The starting design is a 119-residue nanobody directed at a YubB ferredoxin-like domain-containing protein from an unclassified Caudoviricetes virus.

Target sequence: MNTSNNTFNANTTFVNCSESDELKFITIARKHFQGVEETLEFFMENGTDLDGYEHEGKTRRELLEEGFDRHEVKEILDIMTTFESVGSFWEYGLSFDFVDADENSDGYYRFQICWGGPSSEVRIFKDGTIEAVYMDWFVGVGFNVDTWSSFNWLVQQFEETCSIDWDTKGYEELYQEAHEVCEDDEDEE

Starting nanobody: QVQLVESGGGLVQAGGSLRLSCAASGSTISTNSMGWYRQAPGKQRELVAAINSNGITKYADSVKGRFTISRDNAKNTVYLQMNSLKPGDTAVYYCNLADFARDIGSLYWGQGTQVTVSS

A model of the two together, with the target as the first chain:
């Protein structure tokens, strides 16, 4: 019975768990990424900085300046619980780094959403593949999210800030010119 | 292909120490979960220690405070430092890797290394 796939129905790229736990773990992972997808979509629709987000004539900034705590502000603005602790896309997630290729996988940029046990991340590959991965110790599930505007918007944020540079990751011959342009655009004084 | 090779087992007196190593090839350990399991004669294989891709560790209650799992990403190797060994720690110790690569997503096991703790 396939009852939980409707909340986040991206195609599965891999599942690493016992058959008896497969559906349960996939369901947990899908619910997790439903929340991530909704968060990214909110930023995509409202901008990366929520200080100006307005509800019924009050902005987030105004409410904070009036002395409301972040929980109260979230309630007044009627927004997701995520935004009690996150007011900017650049506060969302834990890290952004590069994972080197090995025999089994190409190298990829990693946007780390949470870690410990469980952990989750978005993987950005040179070929344009975007993969959302949920892991808990010795189980893991991957989903292809290439066609999701929210995840493509995520990638765009890092591309626009020159945080993605395939030349510096061992592909210098193909991307030498692009790398130089990005570094020339840096605020050098 | 993923390959795990354990080493460092042997015979040791109670109260002694051993350090097990598990060298991985064909998979990068820094993005994966690694663990040590053990199996004594007539018993099921049990988790001893694990380290996940983010460096968080966990231990079986029976070894907490005595065993330490660690990894060296440059050598693609995970270690189990075993101190204050007891005869009850006698078992074959297996290294395990959960590979979360895009196209593989598999569990891998080493062939095991014997640890024998004498009274």
């Amino acid at each position: 019975m396939n009852t939980s796939n409707n909340t986040f129905n991206a195609n599965t790229t891999f599942v690493n768990c016992s058959e008896s736990d497969e559906l349960k773990f996939i369901t947990i992972a899908r619910k997790h990424f439903q929340g991530v997808e909704e968060t990214l979509e909110f930023f995509m629709e409202n901008g990366t900085d929520l200080d100006g987000y307005e509800h019924e004539g009050k902005t987030r900034r105004e409410l904070l300046e009036e002395g409301f705590d972040r929980h109260e502000v979230k309630e007044i603005l009627d927004i997701m619980t995520t935004f009690e602790s996150v007011g900017s896309f650049w506060e969302y997630g834990l890290s952004f780094d590069f994972v080197d290729a090995d025999e089994n996988s190409d190298g990829y940029y990693r946007f780390q959403i949470c870690w410990g046990g469980p952990s989750s991340e978005v993987r950005i590959f040179k070929d344009g593949t975007i993969e959302a991965v949920y892991m808990d110790w010795f189980v893991g599930v991957g989903f292809n999210v290439d066609t999701w505007s929210s995840f493509n918007w995520l990638v765009q944020q890092f591309e626009e800030t020159c945080s993605i540079d395939w030349d510096t990751k061992g592909y210098e011959e193909l991307y030498q010119e692009a790398h130089e342009v990005c570094e020339d655009d840096e605020d050098e004084e | 292909q993923v390959q795990l090779v354990e080493s460092g087992g042997g015979l040791v007196q109670a109260g002694g120490s051993l350090r097990l190593s598990c060298a991985a090839s064909g998979s990068t350990i820094s993005t994966n979960s690694m663990g040590w399991y053990r199996q004594a004669p007539g018993k099921q294989r049990e988790l001893v220690a694990a380290i996940n891709s983010n460096g968080i560790t966990k231990y079986a209650d029976s070894v907490k405070g005595r065993f330490t799992i660690s990894r060296d990403n440059a050598k693609n190797t995970v270690y189990l430092q075993m101190n204050s060994l007891k005869p009850g720690d006698t078992a074959v110790y297996y290294c395990n890797l959960a590979d979360f690569a895009r196209d593989i997503g598999s569990l891998y096991w080493g062939q095991g290394t014997q640890v024998t703790v004498s009274s």

Numbering runs sequentially along each chain and follows no antibody scheme. All structures and outcomes here come from computational prediction, with no assay behind them.

The nanobody sits with S33, Y37, A50, N52, K58, N96 and A98 gathered around the target's W137–F138 loop. In CDR3, F100 lies against target M135 and F138–G140, while R102 forms salt bridges with target D106 and D127. CDR1 hydrogen-bonds to the target's D102–N104 loop, and CDR2 reaches its W115, G116 and S119. Each variant is built on, and compared with, the best design so far, called the parent. Mutations always refer to the nanobody.

## Variant 1

Carrying T31N+K58E+G105S, the nanobody is predicted to bind less well than the parent. T31 and G105 only graze the target in the parent, whereas K58 in CDR2 rests on target W137. Glutamate shortens that side chain and reverses its charge, perhaps a poor match for an acidic target. The variant has no reliable pose, so its contacts cannot confirm this.

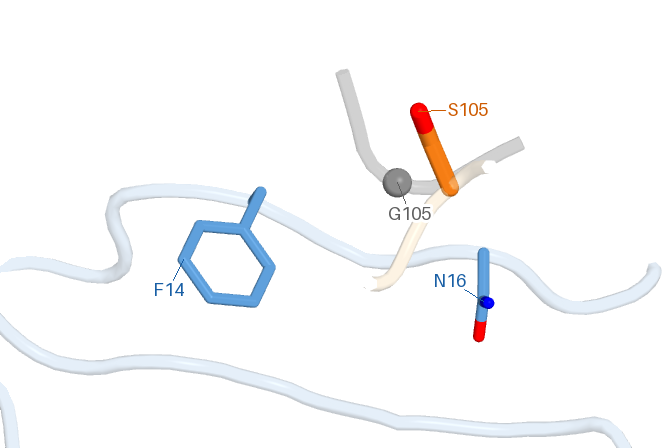
G105S near target F14 and N16, with the old side chain in gray, the new one in orange and target residues in blue. Dashes in these pictures mark polar contacts in a single prediction; the description keeps to bonds found in a majority of the models.

## Variant 2

With S27R+N52W+N54L present, the modelled hold on the target loosens. The parent's N52 hydrogen-bonds to the backbone of target G116 and packs against W137, and its N54 bonds to target S119. S27 is peripheral. Replacing both CDR2 amides with hydrophobic groups may forfeit those bonds, although no dependable placement emerges.

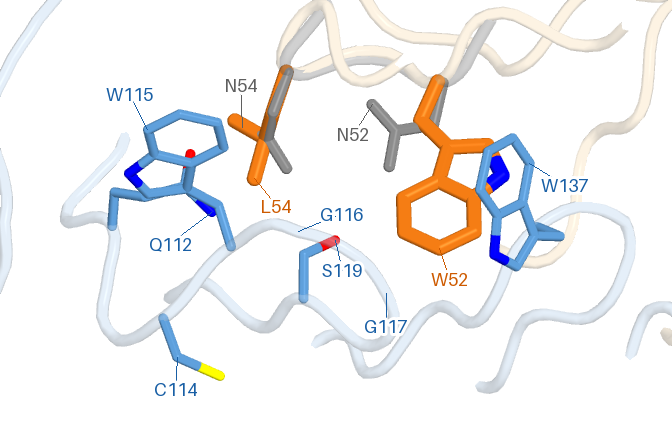
N52W and N54L, overlaid on the parent's pose, with target W115, G116, S119 and W137.

## Variant 3

For G35S+F100Y+S106T, predicted binding is down. G35 and S106 lie at the fringe of the interface, but F100 nestles among target F14, N16, M135 and F138–G140. Tyrosine would bring a hydroxyl into these largely nonpolar surroundings. That is a plausible cost, but the variant's position on the target is unresolved.

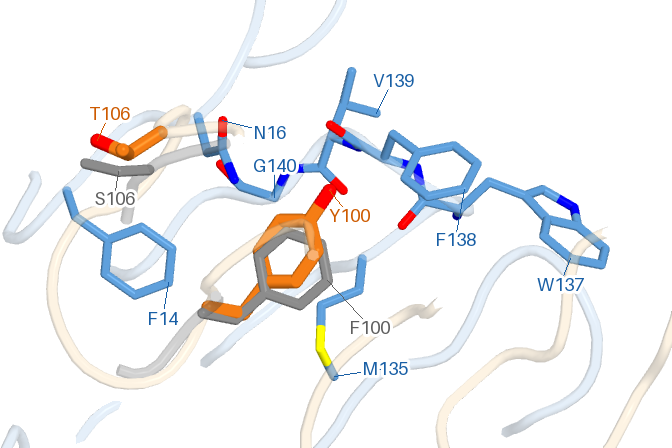
F100Y and S106T, superposed on the parent's pose, with target F14, N16, M135 and F138.

## Variant 4

The outcome for I56Y+K58I+A98L is that computed binding deteriorates. In the parent, these positions contact target G116, W137 and F138, respectively. Reshaping all three may disturb the fit around these target loops. Without a credible pose, no single mutation can be blamed.

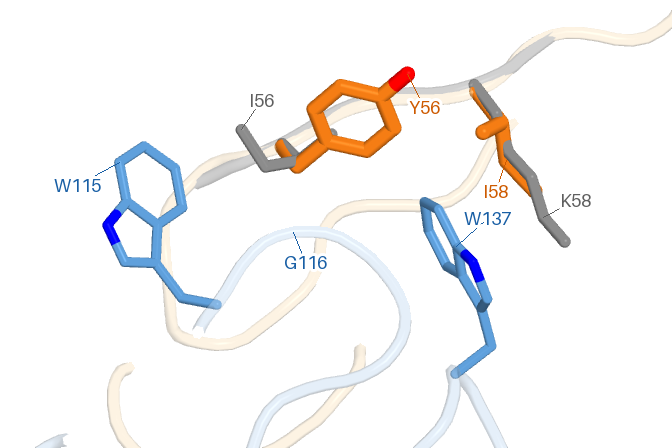
I56Y and K58I, placed on the parent's pose, beside target W115, G116 and W137.

## Variant 5

According to the model, M34N+A98W likely diminishes binding. The parent's A98 packs on target F138, which M34 only brushes. Position 34 normally points into a nanobody's core, so a polar asparagine could unsettle CDR1. Tryptophan at 98 also adds considerable bulk, and the uncertain pose leaves the two effects inseparable.

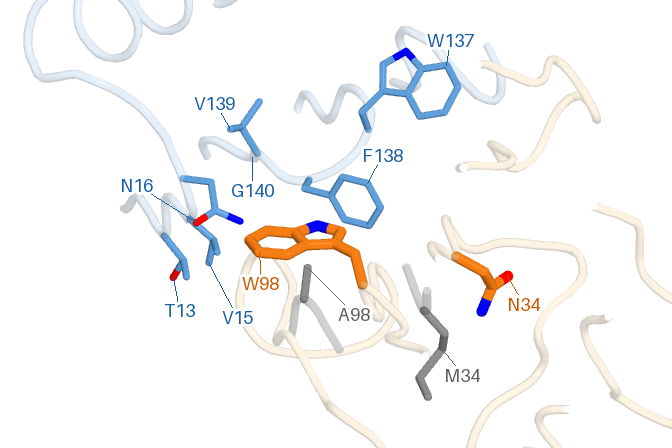
A98W and M34N near target W137, F138, V139 and G140.

## Variant 6

Carrying T28D+R102A+L107D, the nanobody is impaired in predicted binding. Alanine cannot make R102's salt bridges to target D106 and D127. One aspartate replaces a threonine that hydrogen-bonds to target D102, and the other a leucine lying against target N16. No trustworthy complex results, but losing a positive charge and adding two negative ones probably suits this acidic surface badly.

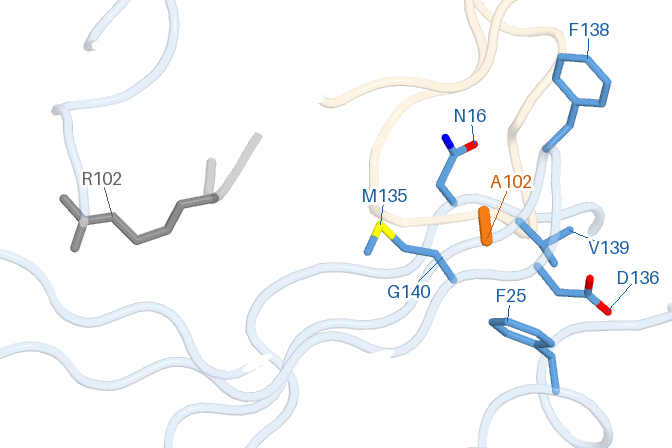
R102A, overlaid on the parent's pose, with target residues including M135, D136 and F138.

## Variant 7

With N52P+F100M in place, the hold on the target is expected to weaken. Proline removes the amide that bonds to target G116 and constrains the CDR2 backbone. Methionine replaces the flat ring beside target M135 and F138 with a flexible chain. Either could matter, and the model settles on no clear arrangement.

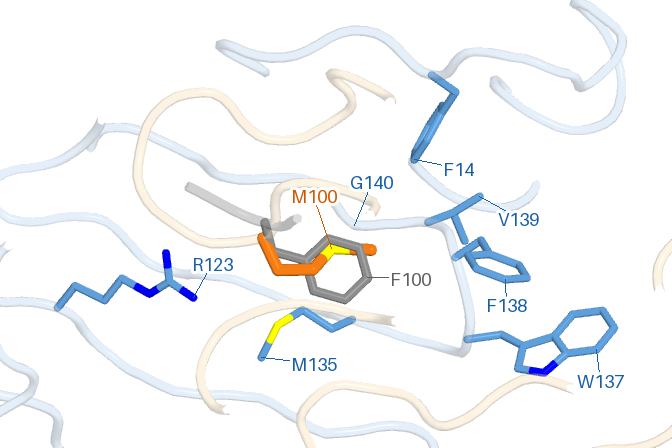
F100M among target R123, M135, F138 and G140.

## Variant 8

For S27W+T57A+S106P, modelled binding is down. The original residues make only glancing contacts: S27 with target D102 and N104, T57 with target W137, and S106 with target N16. These contacts do not explain the loss, and the variant lacks a reliable pose. An altered loop shape, such as proline might impose on CDR3, is one possibility.

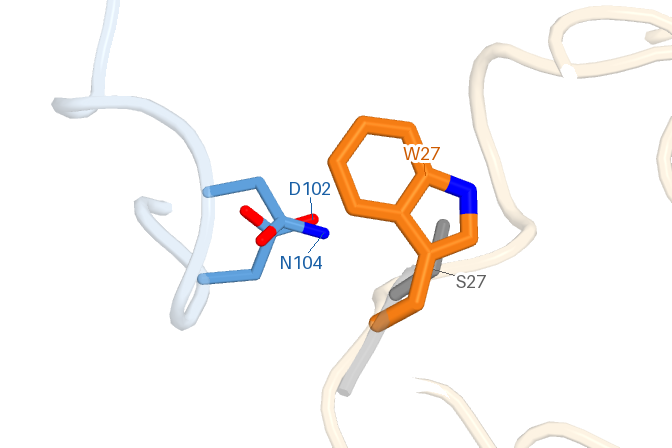
S27W, superposed on the parent's pose, near target D102 and N104.

## Variant 9

With F100L+A101F+I104F, predicted binding deteriorates. The parent's A101 and I104 both lean on target N104, and both become aromatic. Meanwhile, position 100 loses the ring that spans target M135 and F138–G140. Leucine may cover that patch less well, but the variant cannot be placed with confidence.

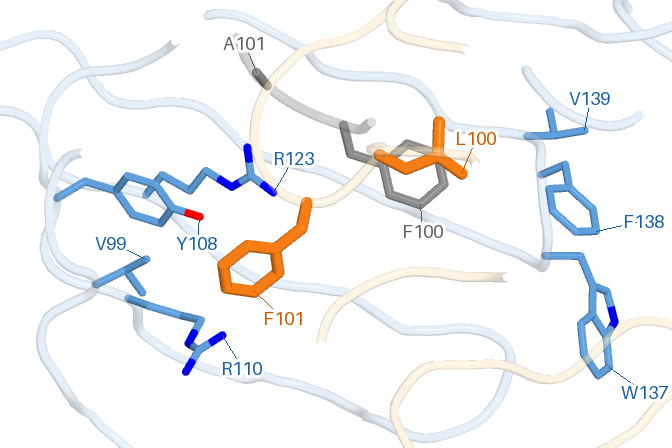
F100L and A101F with target V99, Y108, R123 and F138.

## Variant 10

The model suggests that S53Q+N54Y+A101F likely enhances binding. Y54 keeps the contact with target W115, trades a hydrogen bond to S119 for one to Q112, and packs on both. F101 exchanges alanine's contact with target N104 for a broader patch comprising the target's V99, A101, D102, S105 and Y108. Q53 remains marginal.

The pose shifts, taking F100 away from target F14 and N16 and onto W137, and bringing I104 to target T12 and V133. R102 loses its salt bridge to target D106. The added aromatic packing probably outweighs these losses, though neither ring is tested alone. A101F also appears in variant 9, so its companions or the pose seem to matter. This variant becomes the parent.

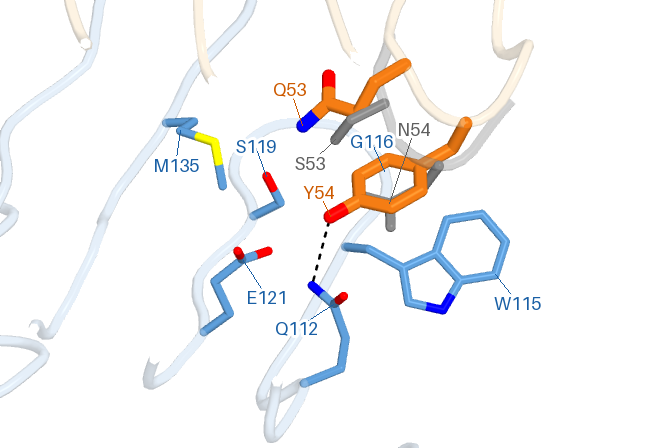
N54Y and S53Q with target Q112, W115, S119 and M135.

## Variant 11

Carrying A98W+D103I+G105Q, the nanobody is improved in predicted binding. W98 extends alanine's contact with target F138 to V139. D103 has no steady partner, whereas I103 packs on target E131 and G142 and makes a backbone hydrogen bond to N9. Removing a negative charge near that glutamate may help. Q105 reaches further than glycine, resting on target T12 and bonding to the backbone of G140.

G26 and T28 regain their hydrogen bonds to target N104 and D102. N96 and F100 lose contact with target F138, and F100 also leaves W137. The success of A98W here suggests that the loss in variant 5 reflects M34N or the earlier pose. All three mutations are carried forward.

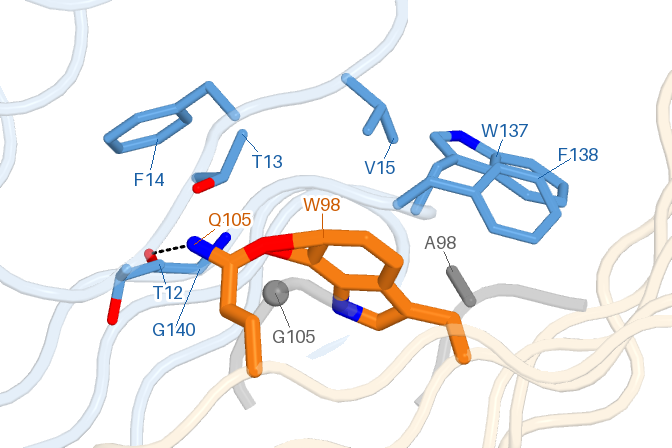
G105Q and A98W with target T12, F138 and G140.

## Variant 12

With G26S+F100L+R102G present, the modelled hold loosens sharply. In the parent, F100 covers target V133, M135 and G140–G142. R102 pairs with target D106 and D127 and lies on F125, while G26 bonds through its backbone to target N104. No convincing pose remains, plausibly because two CDR3 anchors are altered together.

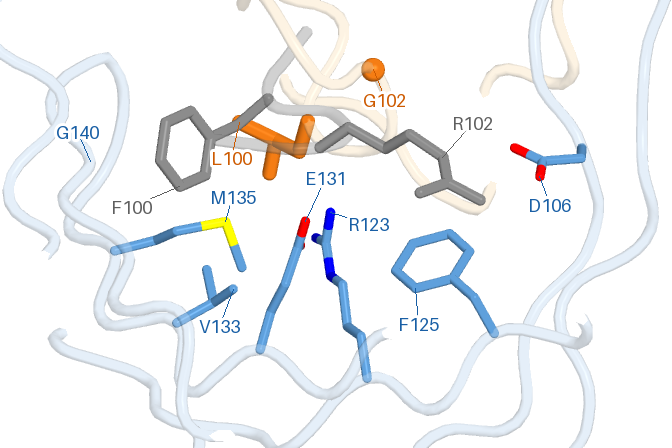
F100L and R102G, overlaid on the parent's pose, with target D106, F125, V133 and M135.

## Variant 13

For S33D+Q53S, predicted binding is up. In CDR1, position 33 still packs on target F138, but its hydrogen bond moves from the backbone of W137 to that of F138. A carboxylate is a good acceptor for a backbone NH, which may explain why an acid fits here. Restoring S53 gives up only faint contacts with target S119, E121 and M135. The two contributions are not separated, and both mutations pass into the new parent.

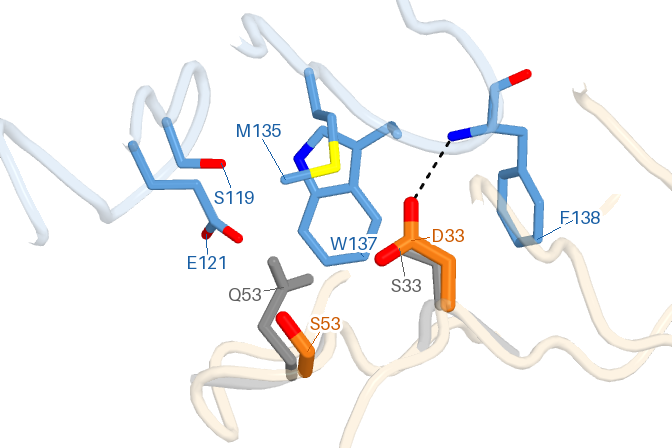
S33D and Q53S with target S119, M135, W137 and F138.

## Variant 14

With S53Q+I56R+L107M, computed binding deteriorates severely. The parent's I56 packs against target W115, G116 and W137, while S53 and L107 make little or no contact. Glutamine at 53 was compatible with earlier parents, so suspicion falls on placing a long, charged arginine between the target's tryptophans. The pose is too uncertain to verify this.

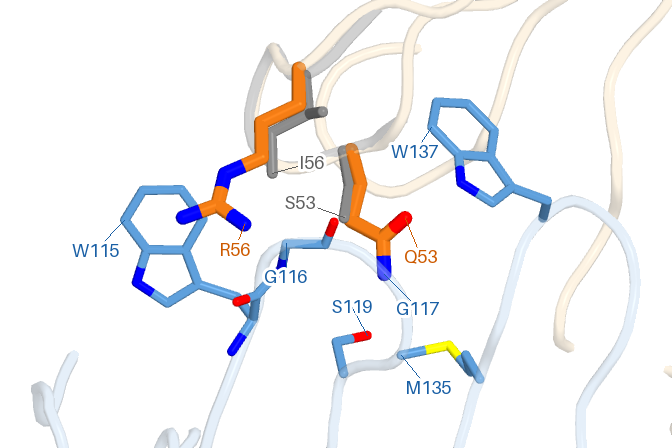
I56R and S53Q, placed on the parent's pose, with target W115, G116 and W137.

## Variant 15

According to the model, Y54F+Q105R likely diminishes binding greatly. Phenylalanine lacks the hydroxyl with which Y54 hydrogen-bonds to target Q112 and E121. Arginine replaces an amide that fits against target T12 and bonds to the G140 backbone. Lost hydrogen bonding at either site could be responsible, but no reliable complex is available to distinguish them.

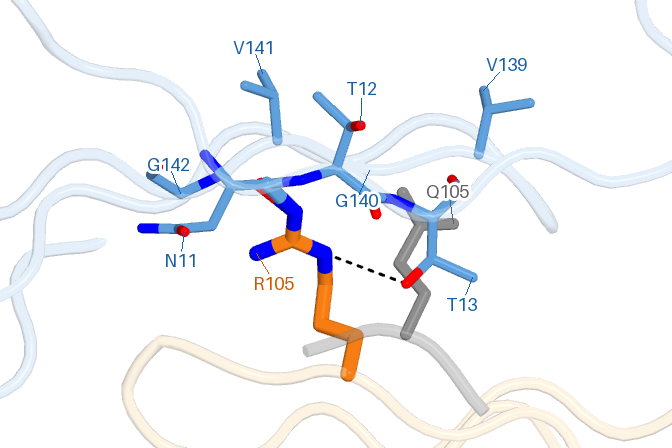
Q105R near target T12, V139 and G140.

## What the target favors

The best design is variant 13, which differs from the start by S33D+N54Y+A98W+A101F+D103I+G105Q. It is predicted to bind far better than the start, with moderate confidence in the modelled interface.

Final nanobody: QVQLVESGGGLVQAGGSLRLSCAASGSTISTNDMGWYRQAPGKQRELVAAINSYGITKYADSVKGRFTISRDNAKNTVYLQMNSLKPGDTAVYYCNLWDFFRIIQSLYWGQGTQVTVSS

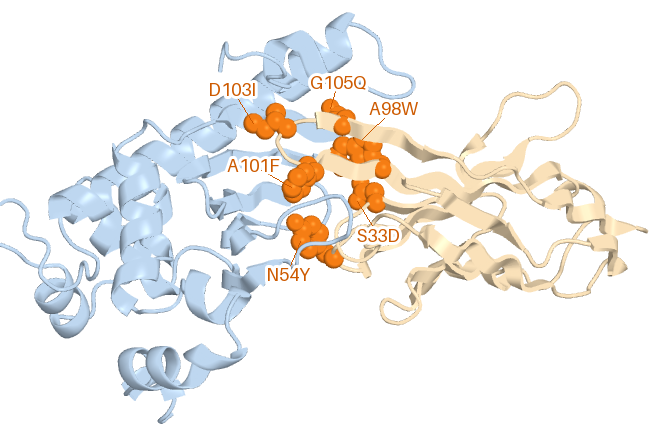
The whole final complex, with the target in pale blue, the nanobody in pale orange and side chains that differ from the start as orange spheres.

The predictions favor a large hydrophobic CDR3 surface across the target's strands. W98 covers target M135 and F138–G140, F100 lies on V133, M135 and G140–G142, F101 meets Y108 and F125, and I103 extends to G142–N144. In CDR2, A50, N52, I56 and K58 surround target W137.

They also favor well-placed polar groups: arginine at 102 for target D106 and D127, tyrosine at 54 for target Q112 and E121, and threonine at 28 for target D102. Aspartate at 33 and glutamine at 105 engage the target backbone at F138 and G140.

The predictions argue against replacing F100, even with tyrosine, leucine or methionine, and against stripping the charge from R102 or the hydroxyl from Y54. Variants that alter N52, I56 or K58, or put arginine at 105, also fare worse. Because every variant combines mutations, these preferences remain inferences about individual positions.